The target is the human ubiquitin ligase RNF8.

Target sequence: GSSGSSGVTGDRAGGRSWCLRRVGMSAGWLLLEDGCEVTVGRGFGVTYQLVSKICPLMISRNHCVLKQNPEGQWTIMDNKSLNGVWLNRARLEPLRVYSIHQGDYIQLGVPLENKENAEYEYEVTEEDWETIYPCLSPKSGPSSG

Starting binder sequence: SFGAAQKERQKKRLKRVRKENPEFFKTMSRKLGMSEEEIVAMMKSIIEGDEEKREELKKFLRKILDDPELREQIRANKQIGKLFAVLLIQVNQ

In silico complex, binder last:
Amino acid sequence: GSSGSSGVTGDRAGGRSWCLRRVGMSAGWLLLEDGCEVTVGRGFGVTYQLVSKICPLMISRNHCVLKQNPEGQWTIMDNKSLNGVWLNRARLEPLRVYSIHQGDYIQLGVPLENKENAEYEYEVTEEDWETIYPCLSPKSGPSSG
Amino acid sequence: SFGAAQKERQKKRLKRVRKENPEFFKTMSRKLGMSEEEIVAMMKSIIEGDEEKREELKKFLRKILDDPELREQIRANKQIGKLFAVLLIQVNQ
Repeated sequence: GSSGSSGVTGDRAGGRSWCLRRVGMSAGWLLLEDGCEVTVGRGFGVTYQLVSKICPLMISRNHCVLKQNPEGQWTIMDNKSLNGVWLNRARLEPLRVYSIHQGDYIQLGVPLENKENAEYEYEVTEEDWETIYPCLSPKSGPSSG
Repeated sequence: SFGAAQKERQKKRLKRVRKENPEFFKTMSRKLGMSEEEIVAMMKSIIEGDEEKREELKKFLRKILDDPELREQIRANKQIGKLFAVLLIQVNQ
């Protein structure tokens, strides 16, 4: 759905974008730019490269793909990842396309032993740059571990 | 962090935004006391994920975003807004 709302672009000009907000961290957001295919994985050719110091192989080289369908709706597809993609706690069938919406919860891979949550968990959200800006505060980043 | 293709894509975006919004870059240059080339270099360093300059790069963005005139232009212009969203996301990687 590329141009259906072209006459109102000025109202959304302030930097609003769909994002994957990393859960439990003030950093690690992924931007879902309109009209662009967004790939996520540990490989060098993806749009967002996830590099884990804890479990380097949890995330596949080309783990998942996000893009808009012809109607402009953002979607996610598990690109045959080794450790899976989960949408709202339900494992996605590889290579099947699923719509995602505000508030959806995406998990890439699985929790490590004795951990309740996976390292890479995201909330789907539409954000303004001002929402992201507070994370530049000097006090927001010390010693989080 | 950005993969290599994303870094190249965002550098092309920066070039396009500068070409299509010359007055914004002139205003930043005047308010920051930096040449436009220095501003572009700082933005490229953000896109590249320069960890050693990370705190300096955050302060650079903060100075821009705290300026009322620049902030208004960023909010009013989709191209500029998207550029800054990209920069904010990468600098916080």

All structures and outcomes described here are computed predictions, and none rests on a measurement.

## Trial 1: A85M

With A85M, the design is more likely to bind, by the model, than the starting sequence. Ala85, in binder helix 6, has no steady contact with the target, whereas methionine reaches target Glu127, Asp128, Trp129 and Ile132. The long, flexible side chain probably fills space that a methyl group leaves empty. This appears to outweigh losses elsewhere, including the salt bridge from binder Arg71 to target Glu130. The edited design becomes the baseline for further comparison.

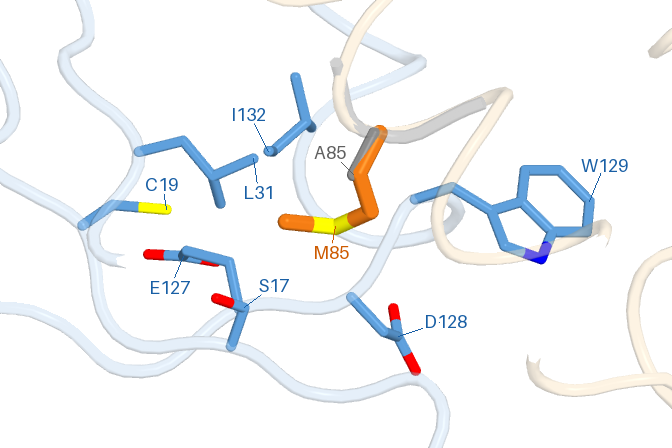
A85M, with the old side chain in gray, the new one in orange and target residues, including Glu127, Asp128, Trp129 and Ile132, in blue. Throughout, dashed lines are the polar contacts of just the one model drawn; the text goes by what most predictions agree on, which may be fewer bonds.

## Trial 2: R13I/L65M

R13I/L65M ranks about the same as the baseline and is not kept. In binder helix 1, isoleucine gives up the salt bridge from Arg13 to target Glu33, but binder Arg9 forms one with that glutamate, which may compensate. In helix 4, Met65 lies against target Trp129 and Tyr133 just as leucine does, consistent with a conservative exchange of nonpolar side chains.

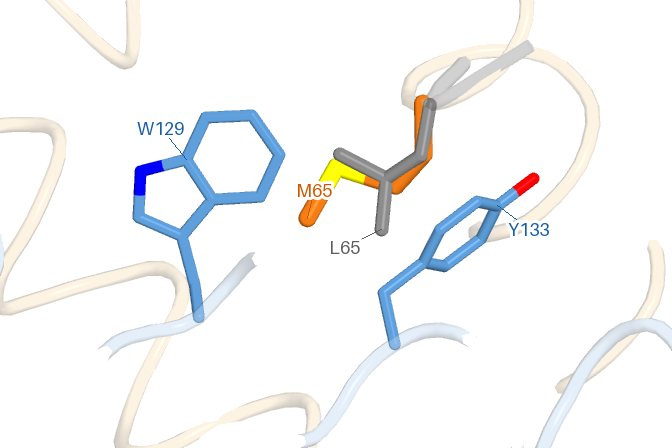
L65M beside target Trp129 and Tyr133.

## Trial 3: L88N

L88N ranks worse and is discarded. Leu88, in binder helix 6, rests against target Trp129, Tyr133 and Leu136, while asparagine only grazes target Tyr133 and Pro134. The binder shifts, and its Lys58 and Arg62 lose contacts with the same region. Asparagine is close to leucine in size, but its polar amide is probably a poor match for these aromatic and aliphatic surfaces.

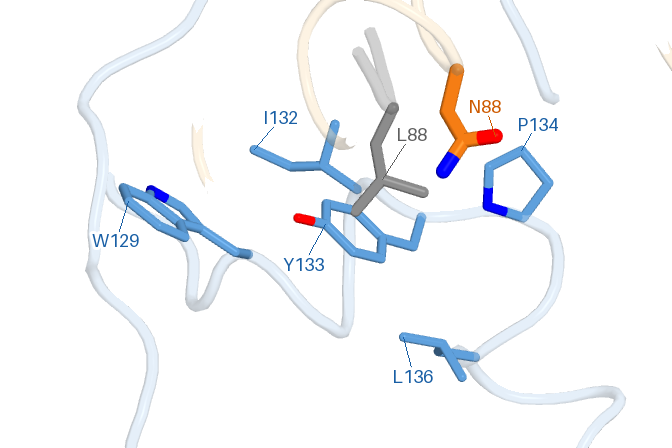
L88N among target Trp129, Ile132, Tyr133, Pro134 and Leu136.

## Trial 4: K78N

K78N leaves the ranking essentially unchanged. Lys78, in binder helix 6, touches target Ala13, and asparagine instead forms a hydrogen bond to the backbone of target Gly14. One modest contact with this stretch of the target seems to be worth about as much as the other. The baseline retains lysine.

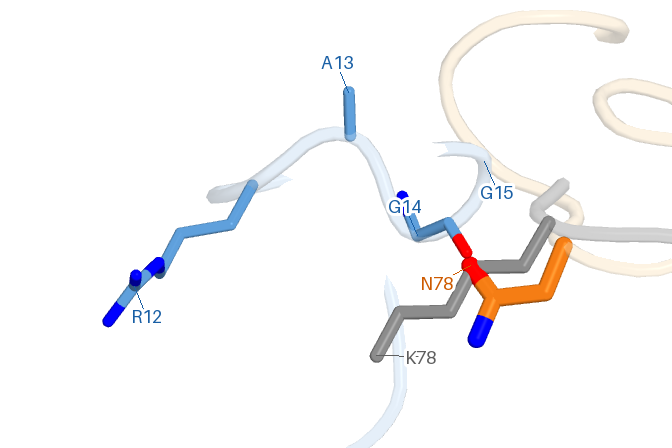
K78N near target Arg12, Ala13, Gly14 and Gly15.

## Trial 5: E52K/V91I

E52K/V91I ranks better, and both edits join the baseline. Binder position 52 lies in a loop and has no steady target contact with either charge. Position 91, in helix 6, only brushes target Leu136 as valine or isoleucine. Elsewhere, binder Arg62 stops packing against target Tyr133. These contacts do not explain the gain, and neither edit can be credited alone.

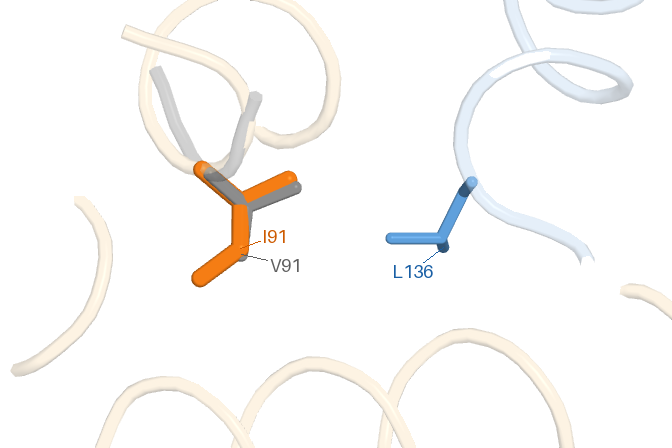
V91I next to target Leu136.

## Trial 6: I74W/L88F

The design carrying I74W/L88F is less likely to bind, by the model, so the baseline stands. In binder helix 5, Trp74 keeps isoleucine's contact with target Trp129 and adds target Leu136. Binder Phe88 retains target Ile132 and Tyr133 but loses leucine's contacts with Trp129 and Leu136. Hydrogen bonds from binder Arg62 and Asp66 to the target also disappear. Two larger aromatic side chains may crowd this patch, although their separate effects are unknown.

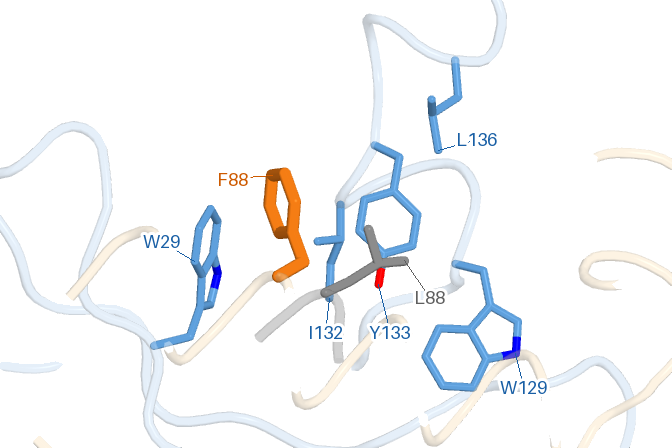
L88F with target Trp29, Trp129, Ile132, Tyr133 and Leu136.

## Trial 7: Q10M

Q10M ranks far worse and is dropped. Gln10, in binder helix 1, donates a hydrogen bond to target Glu33. Methionine has a similar reach but no donor, and hardly meets the glutamate. The hydrogen bond from binder Gln6 to target Tyr48 is lost too, as are the contacts of binder Leu88 with target Ile132 and binder Asn92 with target Ala27. The large penalty may reflect this wider loosening more than any one bond.

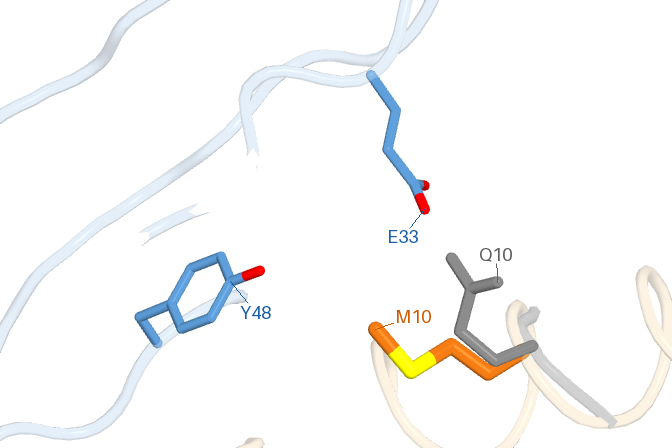
Q10M beside target Glu33 and Tyr48.

## Trial 8: L61R

By the model, L61R makes the design less likely to bind. Leu61, in binder helix 4, sits against target Leu136, which arginine scarcely contacts. The binder moves, its Arg62 loses a hydrogen bond to the target backbone, and its Leu65 leaves target Trp129 and Tyr133. A long, charged side chain facing a leucine plausibly unseats this helix. The edit is not retained.

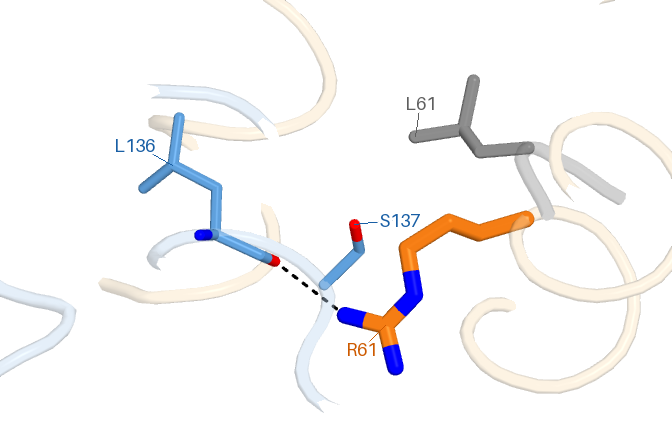
L61R near target Leu136 and Ser137.

## Trial 9: L65E/I89M

L65E/I89M ranks far worse, and neither edit is kept. Binder Glu65 still touches target Tyr133 but loses leucine's contact with Trp129. In helix 6, Met89 keeps isoleucine's contacts with target Trp29 and Leu31 but loses Ile132. Binder Leu61, Arg62 and Asp66 also lose interactions, and binder Arg75 comes near the like charge of target Arg12. Placing a carboxylate against aromatic rings may be costly, but the change from a branched to a linear side chain at position 89 could also contribute.

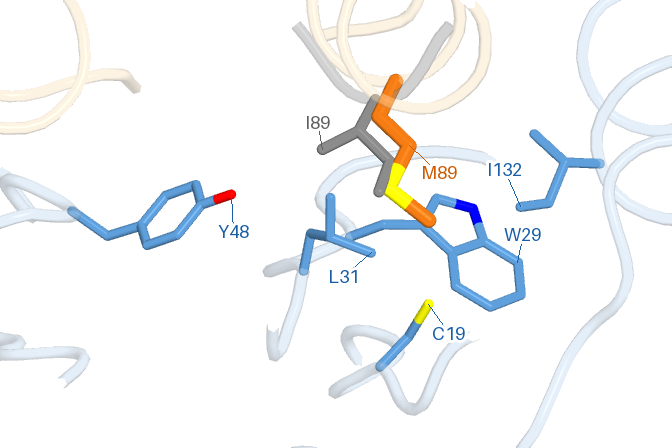
I89M among target Cys19, Trp29, Leu31, Tyr48 and Ile132.

## Trial 10: R13M/R62Y

With R13M/R62Y the design ranks worse, leaving the baseline in place. Binder Met13 has no steady target contact, so the salt bridge to target Glu33 is gone. In helix 4, binder Arg62 lies along target Leu136 and Pro138 and hydrogen bonds to the Leu136 backbone. Tyrosine exchanges all of this for contact with target Cys135, and the binder shifts. Because trial 2 tolerates loss of Arg13, the rigid ring at position 62 is a plausible cause, though it is not tested alone.

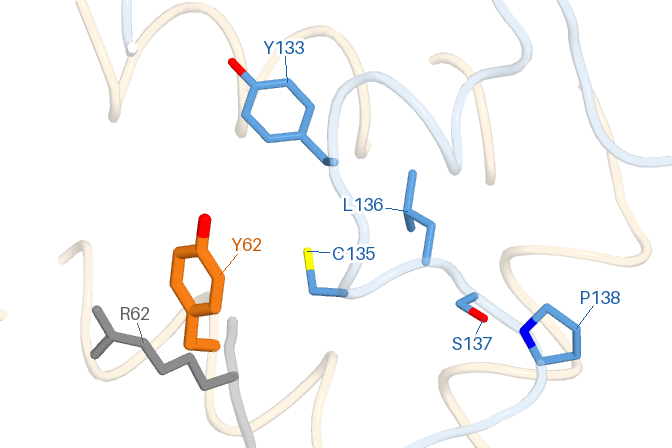
R62Y with target Tyr133, Cys135, Leu136, Ser137 and Pro138.

## Trial 11: N92L

N92L yields a design that is more likely to bind, by the model. Asn92, at the end of binder helix 6, contacts target Ala27. Leucine preserves that contact and adds target Cys135 and Leu136, while binder Lys82 loses contact with target Gly15. The surroundings of position 92 are largely nonpolar, so leucine can probably cover them without the cost of stripping water from an amide. The edit enters the baseline.

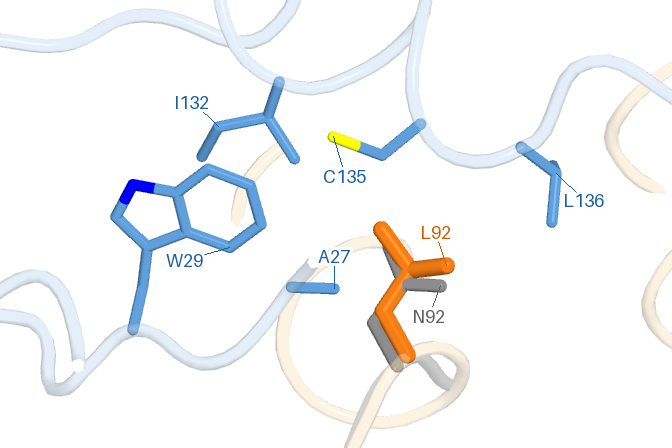
N92L among target Ala27, Trp29, Ile132, Cys135 and Leu136.

## Trial 12: R62Q/L65G

R62Q/L65G ranks about level with the baseline and is not adopted. Binder Gln62 stays against target Leu136, but arginine's hydrogen bond to that residue gives way to a backbone hydrogen bond with target Tyr133. Binder Gly65, lacking a side chain, loses target Trp129 and only skims Tyr133. Binder Phe84 now packs against both rings, which may make up for the missing leucine. Leu65 is thus dispensable in this combination.

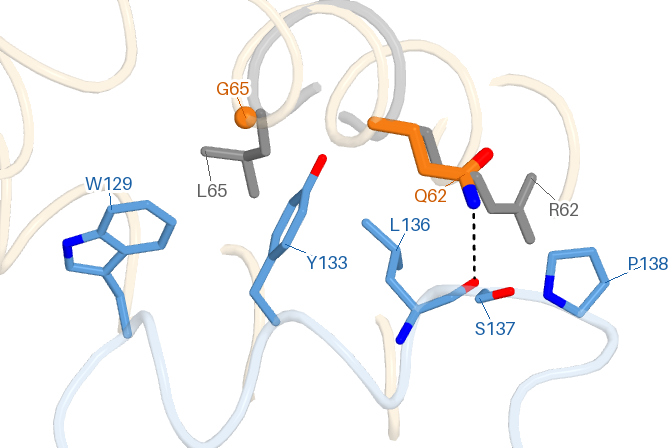
R62Q/L65G beside target Trp129, Tyr133, Leu136, Ser137 and Pro138.

## Trial 13: D66E/L92R

D66E/L92R ranks worse and is set aside. In binder helix 4, Glu66 preserves aspartate's hydrogen bond to target Tyr133 and adds packing against it. Binder Arg92 keeps target Ala27 and Cys135 and gains a hydrogen bond to the Cys135 backbone, but loses Leu136. The added contacts may not repay the cost of a charge at a nonpolar site, although the effect cannot be divided between the edits.

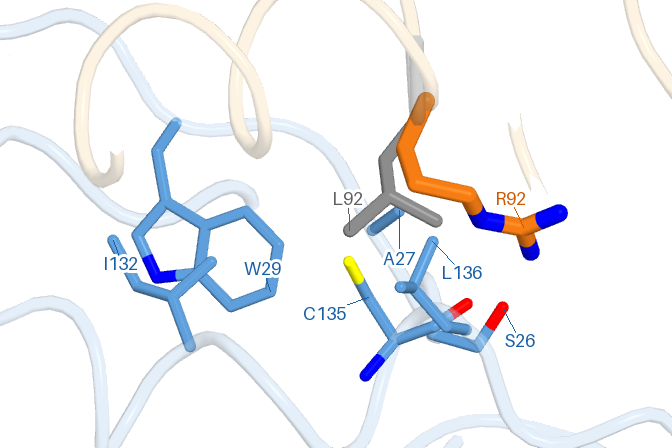
L92R with nearby target residues, including Ala27, Cys135 and Leu136.

## Trial 14: N77D/V86L

After N77D/V86L, the design is about as likely to bind, by the model, and the baseline is unchanged. Binder loop position 77 makes no steady target contact in either form. In helix 6, Leu86 settles against target Leu31, which valine only brushes. Hydrogen bonds from binder Gln10 to target Glu33 and binder Lys82 to target Ser17 are lost, perhaps offsetting the added packing. This also suggests that the Gln10 bond alone does not account for trial 7.

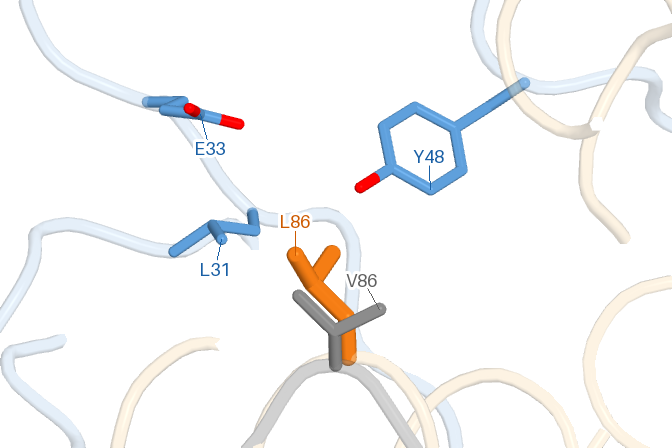
V86L near target Leu31, Glu33 and Tyr48.

## Trial 15: Q6N

Q6N makes no appreciable difference to the ranking and is not carried forward. Gln6, in binder helix 1, lies against target Thr47 and hydrogen bonds to target Tyr48. Asparagine, shorter by a methylene, keeps only the Thr47 contact, and binder Lys82 loses its bond to target Ser17. Neither bond seems essential, possibly because water can satisfy the same groups.

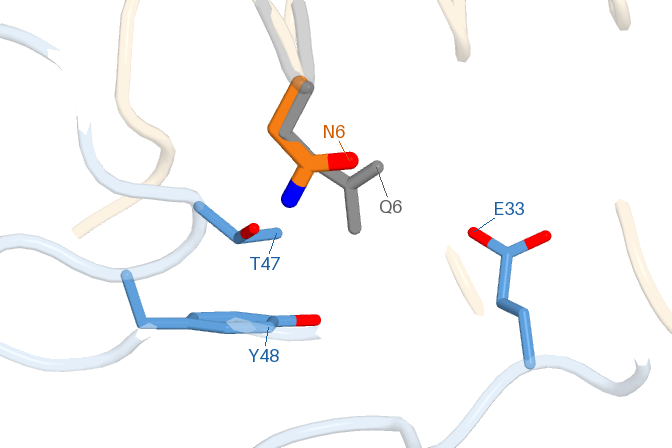
Q6N beside target Glu33, Thr47 and Tyr48.

## Trial 16: M85A/L92T

M85A/L92T is far less likely to bind, by the model, and is rejected. In the baseline, binder Met85 spans target Ser17, Leu31, Glu127, Asp128, Trp129 and Ile132, of which alanine reaches only Trp129. Binder Thr92 retains target Cys135 but gives up Ala27 and Leu136. Both edits shrink side chains that improve the ranking individually in trials 1 and 11, so lost packing at both sites probably contributes.

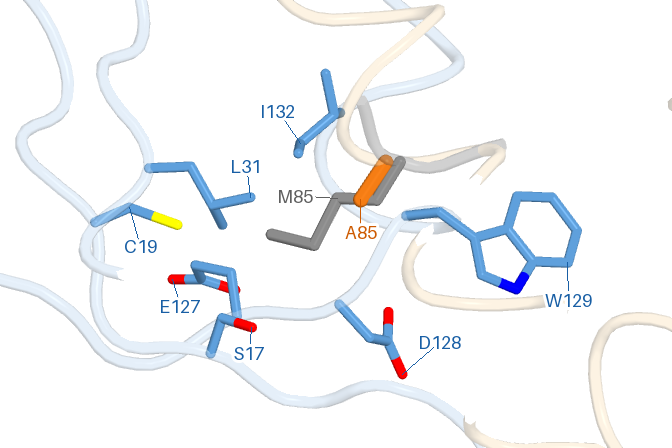
M85A with surrounding target residues, including Ser17, Leu31, Trp129 and Ile132.

## Final design

The best design carries A85M/E52K/V91I/N92L. It ranks far better than the starting sequence, and its interface is predicted with confidence.

Final binder sequence: SFGAAQKERQKKRLKRVRKENPEFFKTMSRKLGMSEEEIVAMMKSIIEGDEKKREELKKFLRKILDDPELREQIRANKQIGKLFMVLLIQILQ

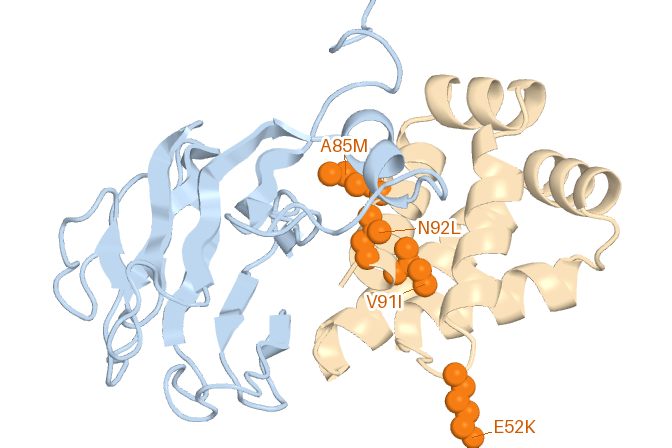
The final complex, with the target in pale blue, the binder in pale orange and the side chains changed by A85M/E52K/V91I/N92L as orange spheres.

## What the target wants from a binder

The predictions favor nonpolar coverage of target Trp129, Ile132, Tyr133, Cys135 and Leu136, extending to Ala27, Trp29 and Leu31. Binder helix 6 supplies much of it, with the clearest support for a long, flexible methionine at 85 and leucines at 88 and 92. Binder Ile89 adjoins them, though its role is not isolated, and Lys52 and Ile91 are supported only as a pair. On binder helix 4, leucine is preferred to arginine at 61, while Arg62 and Asp66 provide hydrogen bonds. In paired edits, position 62 tolerates glutamine and position 65 tolerates methionine or glycine.

A more polar region completes the interface. Binder Ser1 and Gly3 pair backbone to backbone with target Gln49 and Thr47, and binder Gln10 and Arg13 engage target Glu33. Glutamine is strongly favored over methionine at binder position 10, whereas positions 6 and 13 appear more forgiving.

The predictions disfavor a polar amide at binder position 88 and a positive charge at 61. Less directly, paired edits argue against bulky aromatics at 62, 74 and 88, charges at 65 and 92, and smaller side chains at 85 and 92. Overall, they favor aliphatic side chains that fill the available space without displacing neighboring contacts.